Shaping a nanobody against ribosomal protein uL30

An aspartate, second to last in the chain, puts a negative charge on one strand of bacterial uL30, a protein of the large ribosomal subunit. The site took in that strand, its neighbor, nearby loops and one face of a helix. Every structure and effect on binding here came from prediction, and none was measured.

The target sequence: MAEAKTNQLKITQVRSTIGARWRQRESLRTLGLRKIRQSVIRDDTPQTRGLIATVHHLVQVEDA

The starting nanobody: EVQLVESGGGLVQPGGSLRLSCAASGFTFSSSSMAWFRQAPGKEREGVSGITISSGTTYYADSVKGRFTISSDNAKNTVYLQMNSLRPEDTAVYYCARFIPTPDGILYPNVVTYWGKGTLVTVSS

Backbone model:
């Protein structure tokens, strides 16, 4: 019997997109983040980690 | 639930060596990146060293290159920091952390997803 347990990440936007490049804006949009203080829950996948890395200066992350 | 259990801190003479350990559980270790941060009295937490488990890629702050070595034992879900040639300025609380690496190789606190409780390292005569 297998128990599937996927780590999740709480990702919070902590800085505005003023001055951000298009790729950084697109990565936030893909994460579902649109404004400061907004949080989303996402599965901890290679894709999500790549998006976070692109916008590391705009977000904070926690294991959820 | 994520758990990080640090051990190996203590008092050591300048020039001495110490090995820190961090036993991890509650997440997929093999696909994770792990790091050591430290905080000296009156200073902010700073990145010391990191490792991406799947690739073996390592990261080091300039201040510790050549003296500290990060490694992992994937069968034991454990990360180690071998600290050689210790100096008084290495005195700090050392924190094990799970983090998201960035392409520039810099260890940013804001992409740490879980902090350990820390282990004290004191380098003094």
């Amino acid at each position: 019997m297998a128990e599937a347990k996927t780590n999740q990440l709480k990702i919070t936007q902590v800085r505005s997109t003023i001055g951000a490049r298009w790729r950084q804006r697109e990565s936030l949009r893909t994460l579902g983040l649109r404004k400061i203080r907004q949080s989303v829950i996402r599965d901890d996948t290679p894709q999500t980690r790549g998006l976070i890395a692109t916008v590391h200066h705009l977000v904070q992350v926690e294991d959820a | 639930e994520v758990q990080l259990v640090e051990s190996g801190g203590g008092l050591v003479q300048p020039g001495g060596s110490l090995r820190l350990s961090c036993a991890a559980s509650g997440f997929t270790f093999s696909s994770s990146s792990m790091a050591w941060f430290r905080q000296a009295p009156g200073k902010e937490r700073e990145g010391v060293s990191g490792i991406t488990i799947s690739s073996g890629t390592t990261y080091y702050a300039d201040s510790v290159k050549g003296r500290f070595t990060i490694s992992s034992d994937n069968a034991k879900n454990t990360v180690y920091l071998q600290m050689n040639s210790l100096r008084p300025e290495d005195t700090a609380v050392y924190y094990c952390a799970r983090f998201i690496p960035t392409p520039d190789g810099i260890l940013y606190p804001n992409v740490v997803t879980y902090w350990g409780k820390g282990t004290l390292v004191t380098v003094s005569s």

Numbering runs sequentially along each chain, without antibody conventions. At the start, the binder's CDR3 lay against target helix residues R49, I52, A53 and H56 and made backbone hydrogen bonds with target V61 and D63. Each design was made from the best so far, the incumbent, and compared with it.

The first design changed T to F at position 28 in CDR1, and V to L at position 111 and T to S at position 113 in CDR3. T28 had grazed target N7, V111 had touched target H56, and T113 had lain against target L9, V61 and E62 while hydrogen bonding to D63. Incorporating these changes boosted predicted affinity, and this became the incumbent. F28 covered target loop residues K5, T6 and N7, L111 added target I52, and S113 kept the bonds to D63. Broader packing may have helped, though no change was tested alone.

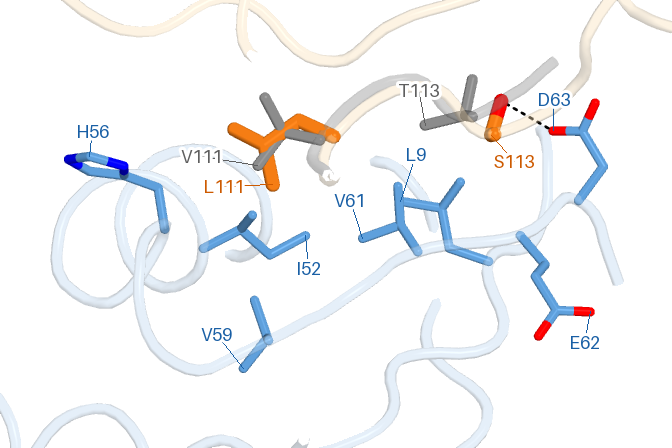
T113S and V111L near target I52, H56 and D63, with old side chains gray, new ones orange and target residues blue. Here and below, any dashes link polar atoms that lie close in one sampled model; the text goes by what most predictions agree on, which may be fewer bonds.

Next came S to I at position 113, where serine touched target E62 and bonded to D63 through both backbone and side chain. The variant was predicted to bind less strongly. Isoleucine reached target L9 and V61 but made neither bond, and binder R98 lost its salt bridge to D63. The extra hydrophobic contact apparently could not pay for those losses.

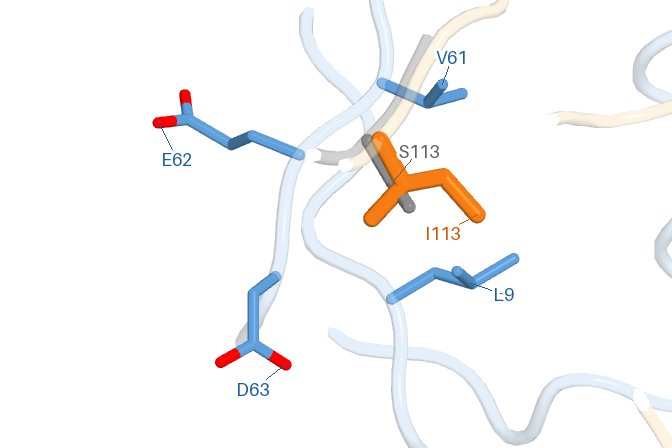
S113I beside target L9, V61, E62 and D63.

Another design changed N to V at position 110 in CDR3. The asparagine side chain had bonded to the backbone of target H56 and V59, and its main chain to V61. Predicted engagement waned sharply, and no reliable pose emerged. Valine has no amide, so it likely left those target backbone groups without a partner.

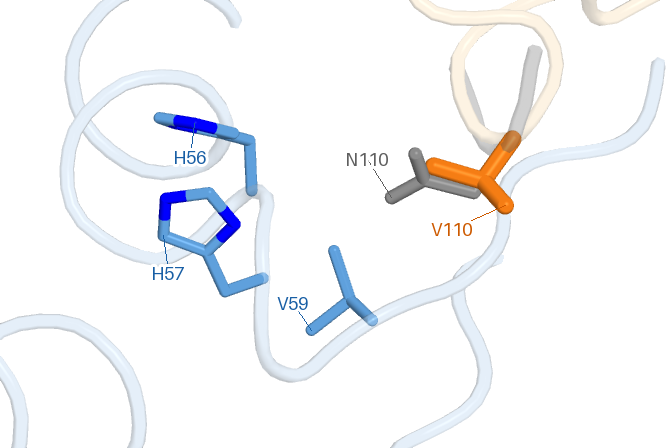
N110V near target H56, H57 and V59.

S to K at position 113 put a positive charge in place of the serine beside target E62 and D63. This made the binder a much worse partner in the model, with no trustworthy placement. Despite the complementary charge, lysine was probably too long to reproduce serine's close hydrogen bond.

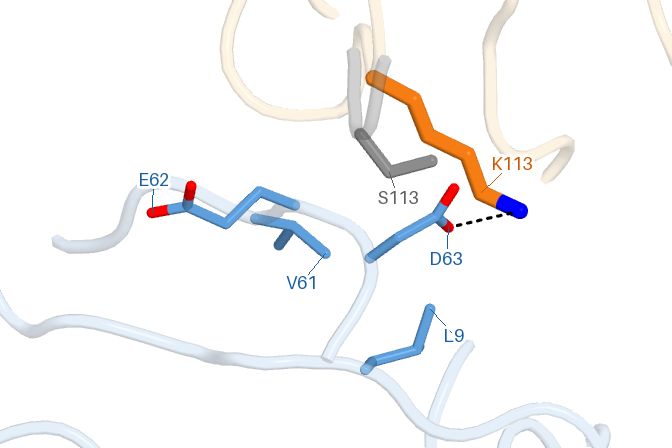
S113K beside target V61, E62 and D63.

I to F at position 100 came with Y to A at position 108, both in CDR3. I100 had rested on target L9 and R49, and Y108 on target H56. With both applied, computed binding was much reduced, and the pose was uncertain. Crowding at 100 or lost cover over H56 could each have been responsible.

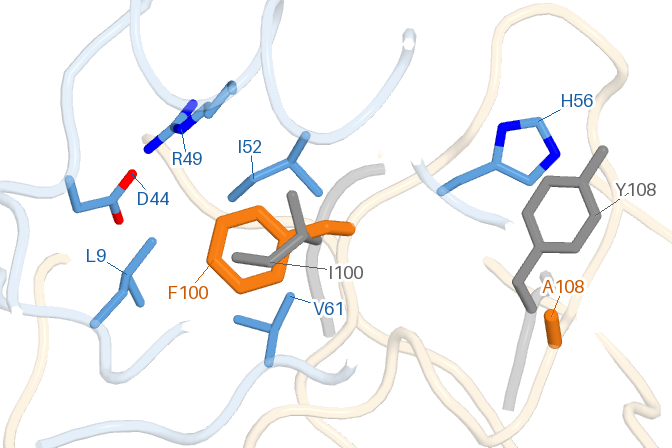
I100F and Y108A with target L9, R49, I52 and H56.

S to L at position 113 again replaced the serine bonded to target D63. Incorporating leucine cut predicted affinity steeply. It touched target L9, V61 and E62 but let go of D63, while binder N110 lost its backbone bond to V61 and binder L111 lost I52. The bulk seemed to pry the neighboring stretch of CDR3 loose.

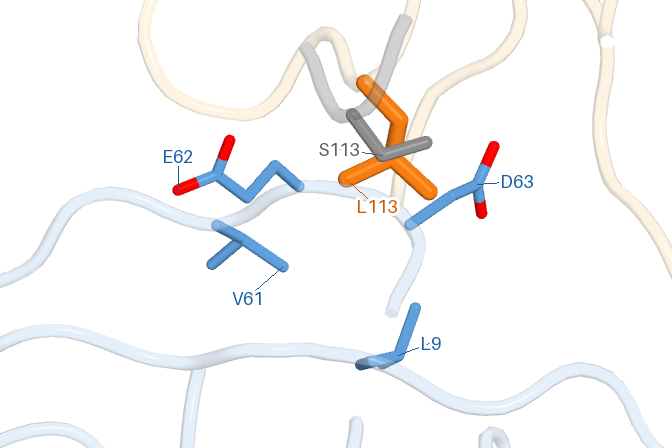
S113L beside target L9, V61, E62 and D63.

One design combined F to I at position 27 in CDR1, R to I at position 98 in CDR3, and S to G at position 113. F27 had only brushed target N7, R98 had formed salt bridges with target D44 and D63, and S113 had bonded to D63. The variant was expected to bind far less strongly, and the model could not place it with confidence. Removing both the charge and the hydroxyl facing D63 was a plausible cause.

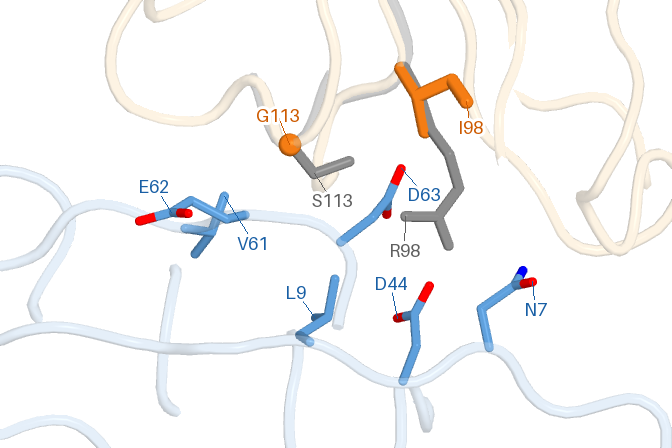
R98I and S113G, laid onto the incumbent's pose, near target D44 and D63.

L to M at position 111 was paired with V to I at position 112. L111 had sat against target I52 and H56, while V112 scarcely met target V61. Modelled engagement fell steeply, leaving no dependable pose. Both changes were conservative, and the contacts did not explain the result.

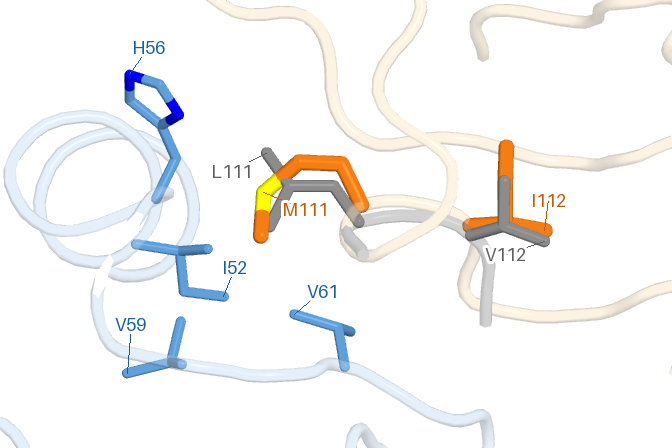
L111M and V112I near target I52, H56 and V61.

F to T at position 28 and S to L at position 113 replaced the ring on target K5, T6 and N7 and the serine on target D63. The pair was predicted to make binding much worse, with no convincing complex. Leucine had been costly alone, so this said little about position 28.

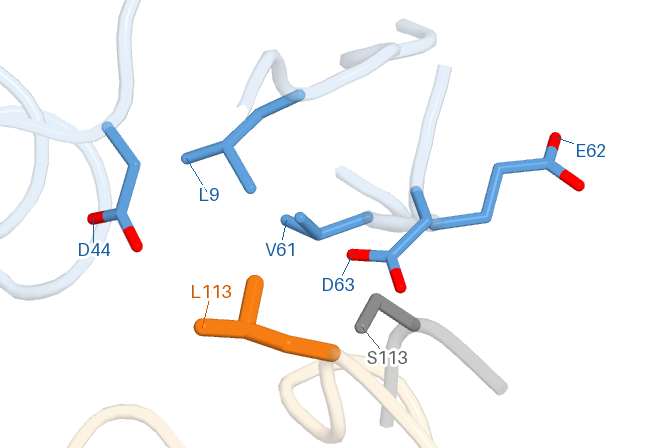
S113L near target L9, V61, E62 and D63.

Y to I at position 108 came with Y to W at position 114 in CDR3. Y108 had lain on target H56, and Y114 had grazed target D63. With these applied, modelled binding was greatly reduced. I108 still touched H56 and W114 settled against D63, but binder L111 lost target I52. Isoleucine may have been a poor substitute for a flat ring against histidine, though tryptophan could have shared the blame.

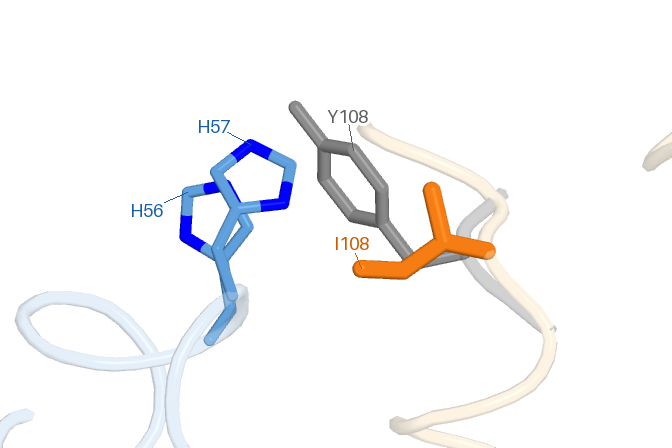
Y108I near target H56 and H57.

R to Q at position 98 and Y to S at position 108 altered the salt bridges to target D44 and D63 and the contact with target H56. Incorporating both lowered predicted affinity greatly, and the placement became unreliable. Glutamine can hydrogen bond but has no charge to offer the aspartates, and serine covers little surface. Either could have mattered.

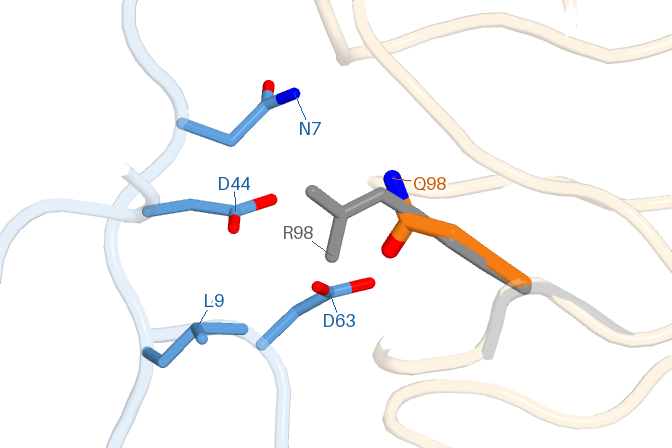
R98Q, laid onto the incumbent's pose, near target N7, D44 and D63.

Then came F to Y at position 27, R to P at position 98 and T to I at position 102 in CDR3. The old residues had respectively skimmed target N7, bridged target D44 and D63, and touched target A53. The variant was predicted to bind much less strongly and had no credible pose. Proline removed the charge and may have distorted the base of CDR3, but its effect was not isolated.

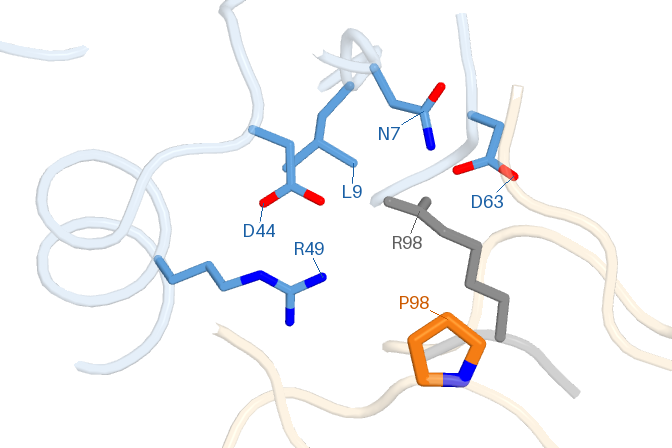
R98P near target N7, D44, R49 and D63.

F to Y at position 27 was also paired with V to T at position 112, replacing residues that hardly reached target N7 and V61, respectively. Predicted engagement waned severely, without a well-defined complex. Such marginal contacts offered no explanation, though added hydroxyls might have unsettled the binder's own packing.

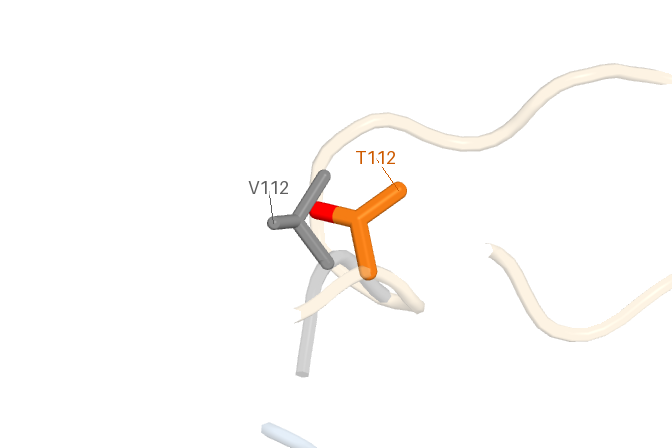
V112T, with no target residue close enough to be drawn.

T to A at position 102 trimmed the side chain resting on target A53. It made the binder bind worse in the model. Alanine barely reached A53, although binder P103 now touched it and binder S33 and P101 met target R49. Those gains apparently did not replace threonine's fit against the helix.

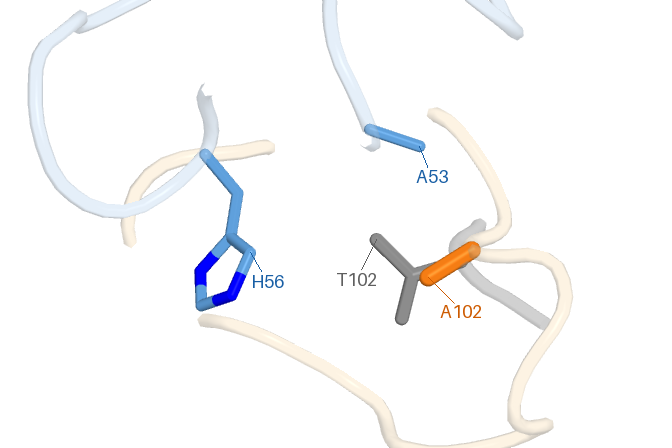
T102A near target A53 and H56.

Y to S at position 108, on its own, took the ring off target H56. With it applied, computed binding was far weaker, and no firm pose was found. This suggested that the ring mattered in itself, consistent with the other replacements there.

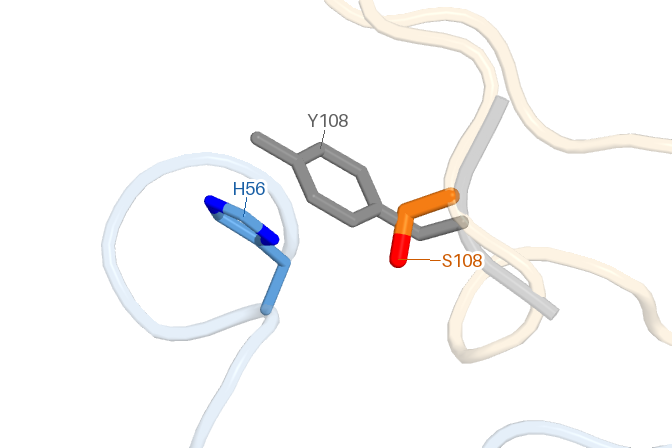
Y108S beside target H56.

F to V at position 27 came with I to V at position 100. F27 had brushed target N7, and I100 had touched target L9 and R49. Incorporating both raised predicted affinity, giving a new incumbent. V27 lightly met target N7 and D63, while V100 kept R49 and traded L9 for I52. Smaller side chains may have allowed closer seating, but neither change could be credited alone.

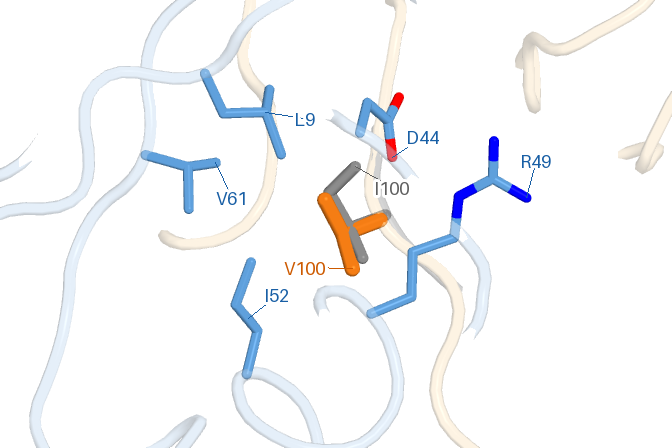
I100V among target L9, R49, I52 and V61.

F to W at position 28 and L to F at position 111 enlarged the side chains on target K5, T6 and N7 and on target I52 and H56. The variant was expected to bind far less strongly. F111 added target V59 and V61, but the pose shifted, W28 held no stable contact, and binder S31 lost its bonds to target N7 and R49. The added bulk seemingly displaced CDR1.

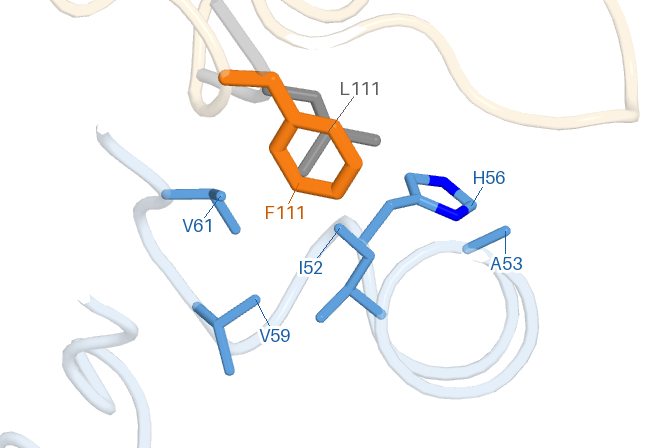
L111F among target I52, H56, V59 and V61.

S to N at position 31 in CDR1 replaced a serine that bonded to target N7, to the backbone of K5 and, through its own backbone, to R49. Predicted engagement intensified, and this became the incumbent. Asparagine gave up K5 but kept the other bonds, touched target T6 and bonded to the backbone of N7 and D44. Its longer amide, both donor and acceptor, likely let it span the two target loops.

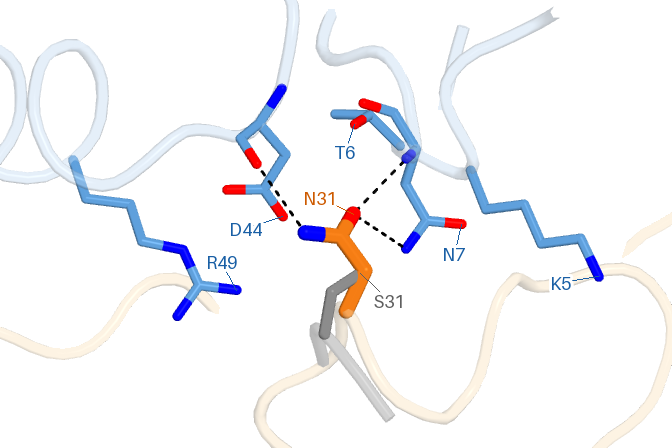
S31N among target K5, T6, N7, D44 and R49.

That design was the best overall, with a confidently modelled interface and predicted binding far better than the start. It carried F27V, T28F, S31N, I100V, V111L and T113S.

Its sequence: EVQLVESGGGLVQPGGSLRLSCAASGVFFSNSSMAWFRQAPGKEREGVSGITISSGTTYYADSVKGRFTISSDNAKNTVYLQMNSLRPEDTAVYYCARFVPTPDGILYPNLVSYWGKGTLVTVSS

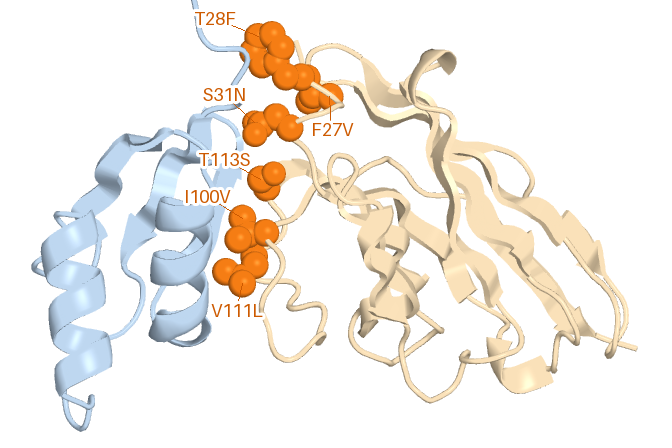
The final complex, with the target pale blue, the binder pale orange and side chains that differ from the start as orange spheres.

The predictions favored precise polar contacts along the target's strands and loops: a small hydroxyl side chain at binder position 113 for D63, and asparagines at 110 and 31 for the target's backbone. They also favored keeping arginine at 98 between target D44 and D63, and phenylalanine at 28 over K5 to N7, though neither position was varied alone. Against the target helix they favored tyrosine at 108 on H56, threonine at 102 on A53, and modest aliphatic residues at 100 and 111 around I52. The things to avoid were long or hydrophobic side chains at 113, loss of the amide at 110 or the ring at 108 and, less certainly, larger aromatics at 28, 100 and 111.